Any binder for this site must cover greasy aromatic rings and satisfy fixed charges at the same time. One helix of the target presents phenylalanines interleaved with lysines. The neighboring strands add tyrosines, a tryptophan, an arginine and several acids, and the loops at the edge are rich in aspartate. A side chain that suits one patch can therefore sit badly a few ångströms away.

The target was a DUF4268 domain-containing protein from Bacillales, and the binder was an 85-residue three-helix miniprotein. Every verdict on binding below was read from modelled structures; nothing was tested at the bench.

Target sequence: MLDKFKKFFKKEKQEEIDDKYVFVPESEINEKLKRNIVELERLGEEWSKVLQRKFGNTFESQGKQNLRIWVCRDIDGDEKEDLTSERCLEKEYRSQIAIDYDGPKYDDDFYAVTIELWYYFGGYSEGSGTLYDLSKNDLERDIVEALKHCLND

Starting binder sequence: SDEEILEGILEYAEKKFEEVKEKFLENKNPTKEAKKAFMRNFQRVLFELEANFKQLMKIDDDEEFYDKYDEVVEELLDDFEEALN

This is the structural model for those sequences.
């Protein structure tokens, strides 16, 4: 259990350290930022559809059914399918690429495969957020790497 | 060191996660989808923790550092309580 936690945390820390994300202070939370977030999430939706179609048969060949890749949005942990990027500057708004499937993996489904896109912090971090940096990263590549990790389990 | 502080926070987060997970399993009969949503919410907590830790490490003043450290720990606790809901 501890080793799995450390691998999980090291992966998250490595993503932050590798400059996959930009810290956004309060002064930069504006309409220009919103346009960048809307475009990032649109690109995420586009790649989700493309890669879901591309990898569906490969997942099925391993008994992994119903591959779903989507932009998953929540406000304060409350996931809502009708939530769109238009609300991305509301406090506690978070968007992520989520990958889900049915079939052999663990009997316990207590894991999640996600790639963070935008998170506008509330609470004690009020007025700041983290944004996936498209200038330094390739979102398609990151999603493909996550899918390959699912297939190698 | 910075690495030692992060390691301590990670160990605390792991212990708290197991406590929250046990309560979630004991008090509910969660569907597969609910378990995955719980994990996505926990990943939110971890991601925010790392981001706050990076901000914390930029603080040079000792008094300001520990004031902010206390805020980060309180947010972590609030996030874990929210994950139970």

In the starting model, helix 2 of the binder supplied most of the interface. Its Phe47 lay among target residues Tyr21, Glu116 and Thr130, its Arg40 paired with the target's Glu79, and its Lys36 paired with the target's Asp100. Helix 1 of the binder leaned on the target's Phe5, Phe9 and Phe110. The starting binder was the first parent sequence, and each design was compared with the parent sequence of the moment.

The first design carried Lys35Met + Leu46Phe, both on helix 2 of the binder. Lys35 had rested against the target's Asp109 and Phe110, and Leu46 against its Phe8 and Phe9. Predicted affinity fell sharply, and the parent sequence was kept. The model could not place this binder reliably, so no new contacts could be read. Losing a positive charge beside the target's Asp109 may have contributed, but the two mutations were not separated.

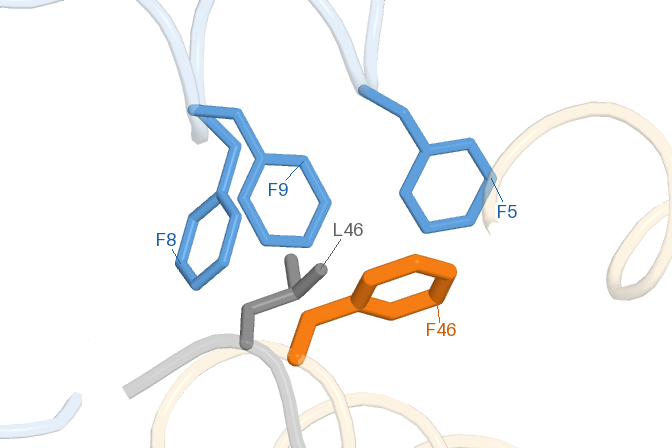
Close-up of Leu46Phe near target residues Phe5, Phe8 and Phe9 (old side chain gray, new one orange, target blue). These views use one predicted model apiece and draw its polar contacts as dashes; the text goes by what most predictions agree on, which may be fewer bonds.

The next design combined Phe42Trp, on helix 2, with Asp60Ser, in a binder loop. Phe42 had lain against the target's Phe5, while Asp60 had no steady contact with the target. Computed binding went up, and both mutations were carried forward. Trp42 only grazed Phe5, Ser60 touched nothing, and the binder's Glu75 gained contact with the target's Phe121. Several other contacts were lost, so the contacts do not explain the gain.

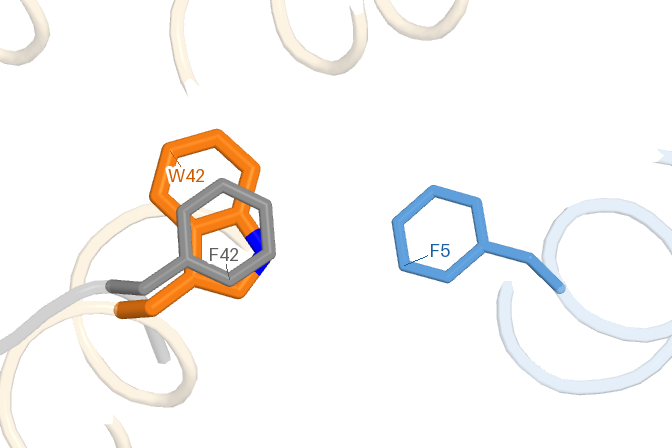
Close-up of Phe42Trp beside target residue Phe5.

Lys32Asn + Arg44Asp followed, again on helix 2. Lys32 had no steady contact in the parent sequence. Arg44 lay against the target's Arg94, a like charge, and against Tyr119, to which it also hydrogen-bonded. Predicted affinity was much lower, and neither mutation was kept. No dependable placement emerged. Aspartate should suit Arg94 by charge, so the loss of arginine's larger surface may have mattered more, if this position was the cause.

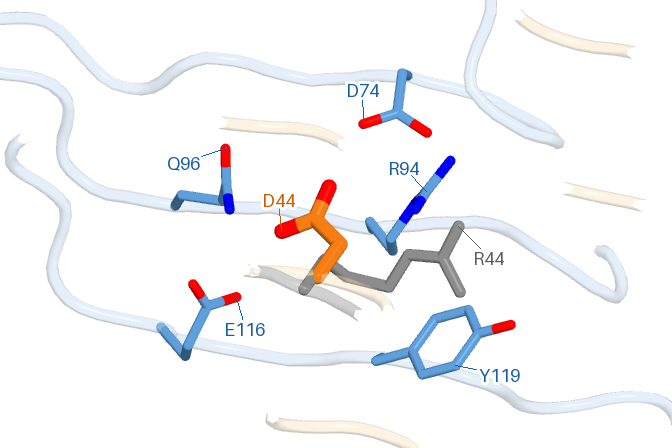
Close-up of Arg44Asp, laid onto the earlier design's pose, with target residues Asp74, Arg94, Gln96, Glu116 and Tyr119.

Glu11Tyr + Glu50Ala changed helices 1 and 2. Glu11 had made no steady contact, and Glu50 had only brushed the target's Lys13 and Ile17. Computed binding dropped steeply, and the parent sequence stood. The modelled pose was too uncertain to show what the new residues did. Alanine is short and would offer the target little at position 50, but Glu11Tyr could equally have been responsible.

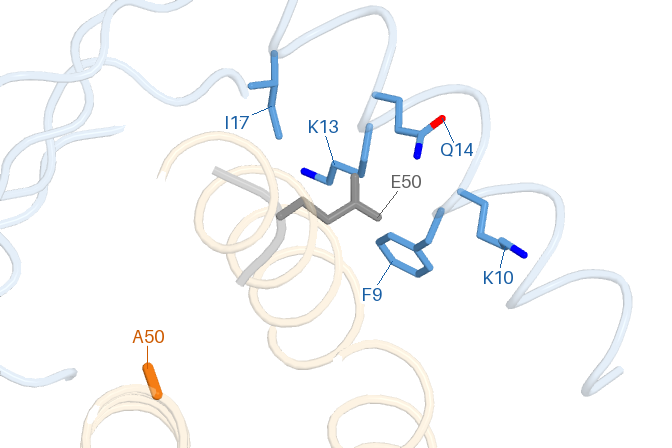
Close-up of Glu50Ala, laid onto the earlier design's pose, with target residues Phe9, Lys10, Lys13, Gln14 and Ile17.

Leu46Glu was made alone. In the parent sequence, Leu46 sat against the target's Phe5. Predicted affinity fell, and the mutation was dropped. Glu46 made only faint contact with the target's Met1 and Phe5, the whole pose shifted, and the binder's Glu48 came close to the target's Glu92, a like charge. A charged side chain is probably a poor partner for this phenylalanine-rich patch.

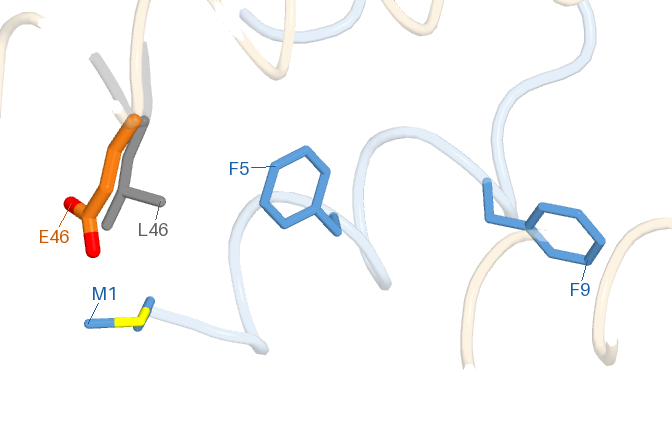
Close-up of Leu46Glu with target residues Met1, Phe5 and Phe9.

Phe24His + Ala37Phe altered helix 1 and the start of helix 2. Phe24 had stacked its bulk against the target's Phe110, and Ala37 had lightly met the target's Glu79. Predicted affinity was far lower, so both were discarded. The new contacts could not be trusted. Histidine is more polar than phenylalanine and may suit Phe110 less well, though the pair leaves the blame open.

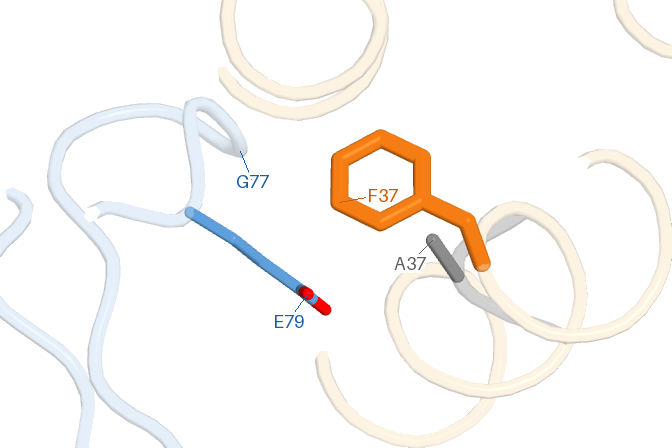
Close-up of Ala37Phe, laid onto the earlier design's pose, with target residues Gly77 and Glu79.

Asn52Glu + Val72Met touched helices 2 and 3. Asn52 had slight contact with the target's Ser128, and Val72 rested on its Phe121. Computed binding went down by a large margin, and the parent sequence was unchanged. The model settled on no reliable arrangement, and the modest earlier contacts do not explain so large a drop.

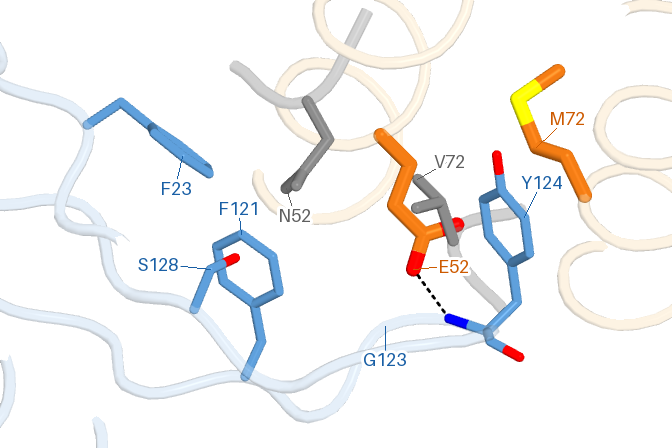
Close-up of Asn52Glu + Val72Met with target residues Phe23, Phe121, Gly123, Tyr124 and Ser128.

Gln55Asp, near the end of helix 2, was tested alone. Gln55 had lain against the target's Phe23. The result was a large fall in predicted affinity, and glutamine was retained. The binder could not be placed with confidence. A short, negatively charged side chain probably offers little to an aromatic ring.

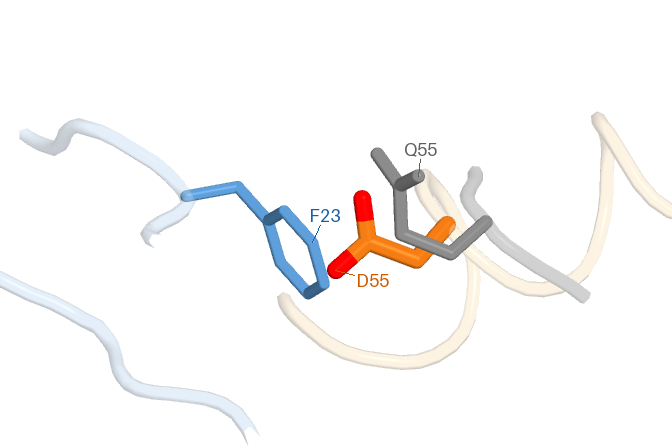
Close-up of Gln55Asp, laid onto the earlier design's pose, with target residue Phe23.

Gln55Lys + Glu71Asp returned to that position and added one on helix 3. Gln55 still met the target's Phe23, while Glu71 lay against the target's Tyr124 and hydrogen-bonded to Ser125. Predicted affinity again fell far, and neither mutation was kept. The pose was once more unreliable. Aspartate is shorter than glutamate and may not have reached Ser125, but the effects of the two changes cannot be told apart.

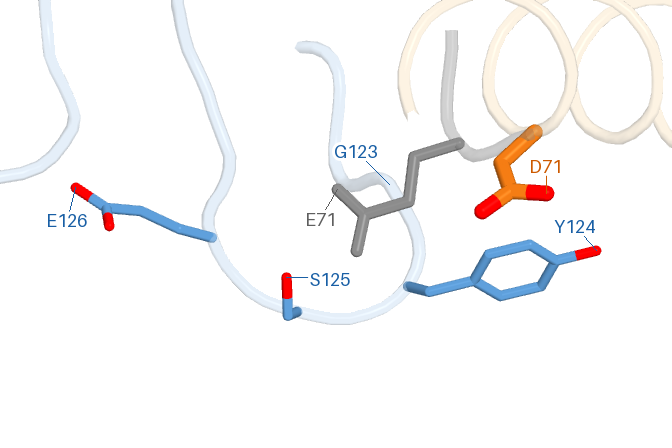
Close-up of Glu71Asp, laid onto the earlier design's pose, with target residues Gly123, Tyr124, Ser125 and Glu126.

Glu50Arg + Gln55Tyr came next, both on helix 2. Glu50 had brushed the target's Lys13 and Ile17, and Gln55 had rested on its Phe23. Computed binding rose, and the pair entered the parent sequence. Arg50 now lay along the target's Phe9, Gln14 and Ile17, and its side chain hydrogen-bonded to Gln14 and to the backbone of Phe9 and Lys10. Tyr55 kept the contact with Phe23. Arginine's length and hydrogen-bonding capacity plausibly helped, but the gain belongs to the pair.

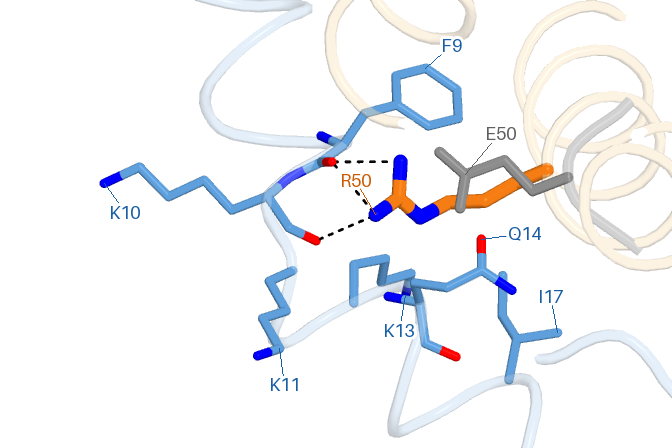
Close-up of Glu50Arg with target residues Phe9, Lys10, Lys11, Lys13, Gln14 and Ile17.

Phe24Leu was a single mutation on helix 1, where Phe24 touched the target's Phe110. Predicted affinity was lower, and phenylalanine stayed. Leu24 still reached Phe110, but the pose moved, and the binder's Leu46 lost its contacts with the target's Phe5 and Phe9. Leucine has no aromatic ring to set against Phe110, which may be why it served less well.

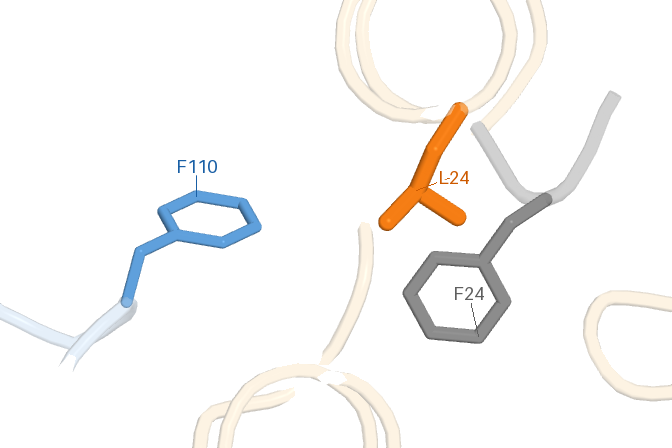
Close-up of Phe24Leu beside target residue Phe110.

Lys35Ile tested position 35 by itself. Lys35 had been in contact with the target's Asp109 and Phe110. Computed binding went down, and lysine was kept. Ile35 held on to Phe110 but not Asp109. The pose shifted as well, bringing the binder's Ile5 and Ile9 to the target's Tyr124 while its Leu10 left Phe9. Isoleucine lacks the positive charge that suits an acidic loop, a likely part of the cost.

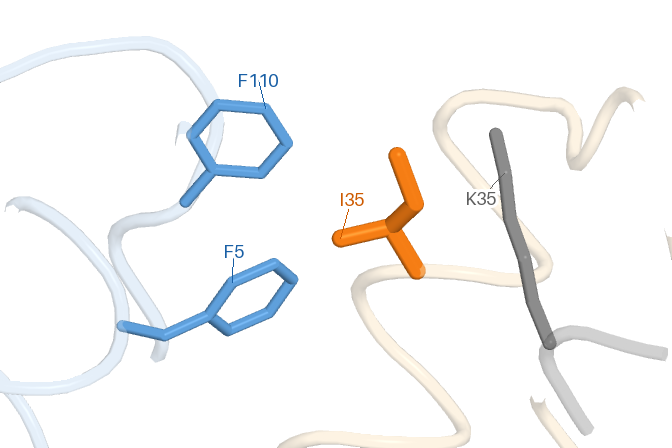
Close-up of Lys35Ile, with the old binder laid onto the new pose, and target residues Phe5 and Phe110.

Leu10Val + Arg44Asp paired helix 1 with helix 2. Leu10 had lain on the target's Phe9, and Arg44 on its Arg94. Predicted affinity fell heavily, and the parent sequence was retained. No trustworthy pose was found. Both replacements are smaller than the originals, so lost surface is one possible reason, with no way to divide it between them.

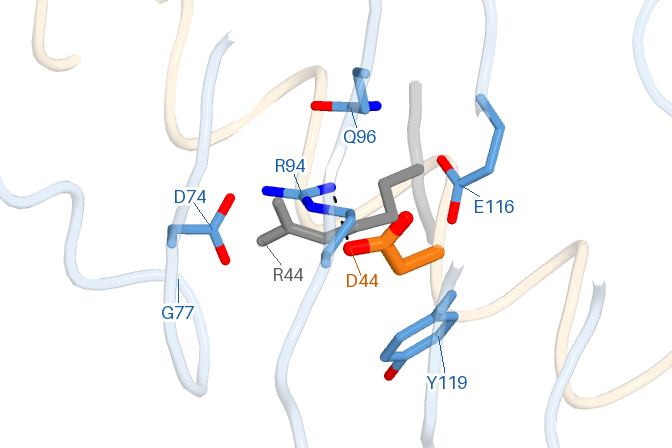
Close-up of Arg44Asp with target residues Asp74, Gly77, Arg94, Gln96, Glu116 and Tyr119.

Arg44Trp was then made alone. The arginine it replaced lay against the target's Arg94 despite the like charge. Predicted affinity rose, and Trp44 was carried forward. The new side chain spread over the target's Arg94, Ser95, Gln96, Glu116 and Tyr119, and it hydrogen-bonded to Gln96. The broad, uncharged ring system probably covered this strand surface better and removed the clash of like charges.

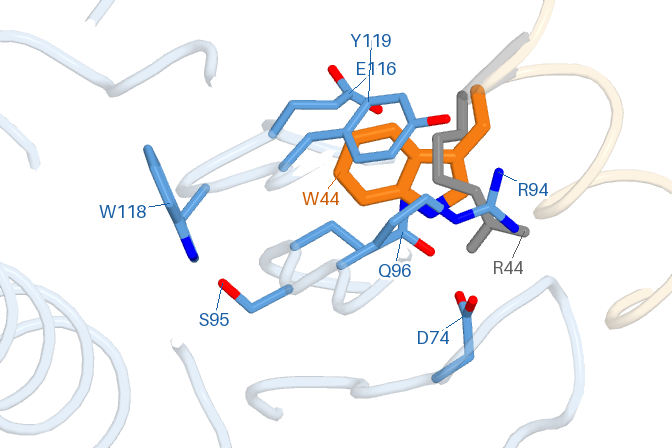
Close-up of Arg44Trp with target residues Asp74, Arg94, Ser95, Gln96, Glu116, Trp118 and Tyr119.

Leu10Tyr + Glu48Gln changed helices 1 and 2. Leu10 had only light contact with the target's Phe9, and Glu48 lay against its Tyr119. Computed binding was far lower, and both were rejected. Tyr10 found no steady partner, whereas Gln48 stayed on Tyr119. The pose shifted, and the binder's Lys21 and Leu25 left the target's Phe110. Tyrosine's extra bulk may have disturbed helix 1, but neither mutation was tested apart.

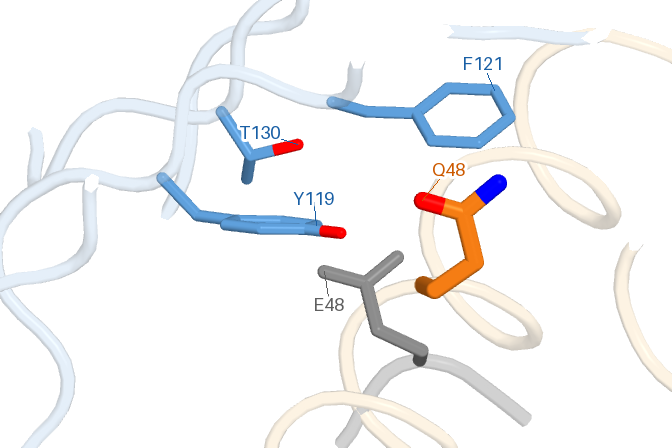
Close-up of Glu48Gln with target residues Tyr119, Phe121 and Thr130.

Trp42Phe restored the starting residue at position 42, where Trp42 had been in contact with the target's Phe5. Predicted affinity went up, and Phe42 joined the parent sequence, with Ser60 still in place. Phe42 kept Phe5, and the pose shifted. The binder's Ile9 and Tyr12 moved onto the target's Tyr124, while its Lys21, Phe24 and Leu25 left Phe110. The smaller ring may have let helix 1 settle differently, though with contacts both won and lost the cause remains unclear.

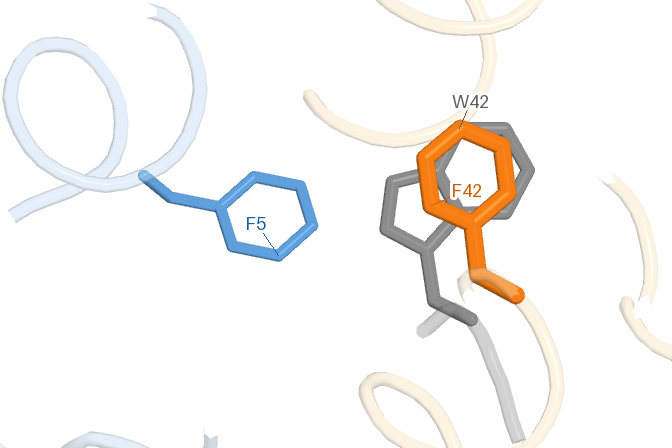
Close-up of Trp42Phe beside target residue Phe5.

Glu33Asp + Glu74Ile altered helices 2 and 3. Glu33 sat near the target's Asp100 and Asp102, all of like charge, and Glu74 formed a salt bridge with the target's Lys10. Predicted affinity was essentially unchanged, and the parent sequence was kept. Asp33 no longer had a steady contact, and Ile74 only skimmed Lys10. Relief from like charges may have offset the lost salt bridge, but the pair cannot show this.

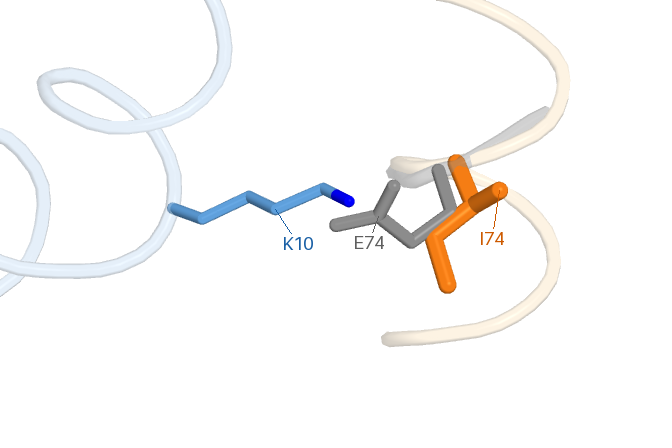
Close-up of Glu74Ile beside target residue Lys10.

The best design overall was therefore the one that restored Phe42. It differed from the starting binder by Arg44Trp, Glu50Arg, Gln55Tyr and Asp60Ser, and its predicted affinity was far higher.

Final binder sequence: SDEEILEGILEYAEKKFEEVKEKFLENKNPTKEAKKAFMRNFQWVLFELRANFKYLMKISDDEEFYDKYDEVVEELLDDFEEALN

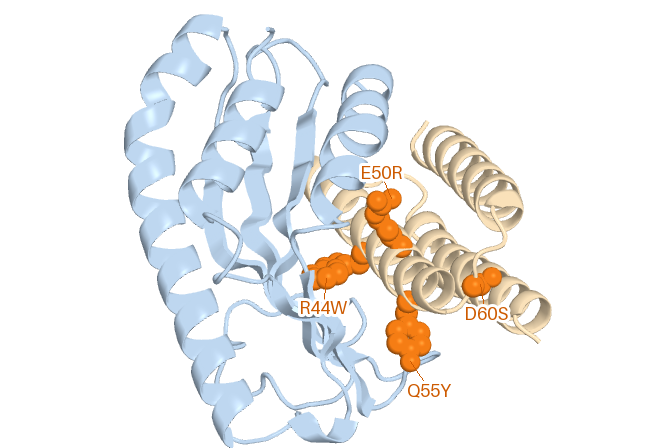
The whole final complex, with the target in pale blue, the binder in pale orange and the side chains that differ from the start as orange spheres.

The predictions favored a binder whose helix 2 carries the interface. At position 44 they favored a broad aromatic side chain over the target's Arg94 and Tyr119. Tryptophan alone improved on arginine, and aspartate appeared only in designs that fell far, each time with a second mutation. Position 46 called for leucine against the target's phenylalanines: glutamate alone was worse, and phenylalanine failed only in company. Position 42 accepted either aromatic residue, with phenylalanine preferred in the final setting.

Position 35 favored lysine, near the target's Phe110 and acidic loop. Position 50 appeared to want a long, positively charged side chain, and in the final model Arg50 paired with the target's Asp18. Position 55 tolerated no aspartate. Tyrosine was part of an improvement there, but it had no listed contact in the final model, so its value is uncertain. On helix 1, phenylalanine was preferred to leucine at position 24, even though its contact with Phe110 was later lost.

Elsewhere the final model matched charges. The binder's Lys36 and Arg40 faced target acids, and its Glu74, Asp78 and Glu81 faced the target's Lys6 and Lys10. Most of these pairs were never tested, and Glu74 was replaced, together with Glu33, at no predicted cost. What the predictions most clearly advise against is placing acidic side chains against the target's phenylalanines, trimming the large side chain at position 44, or giving up the lysine at position 35.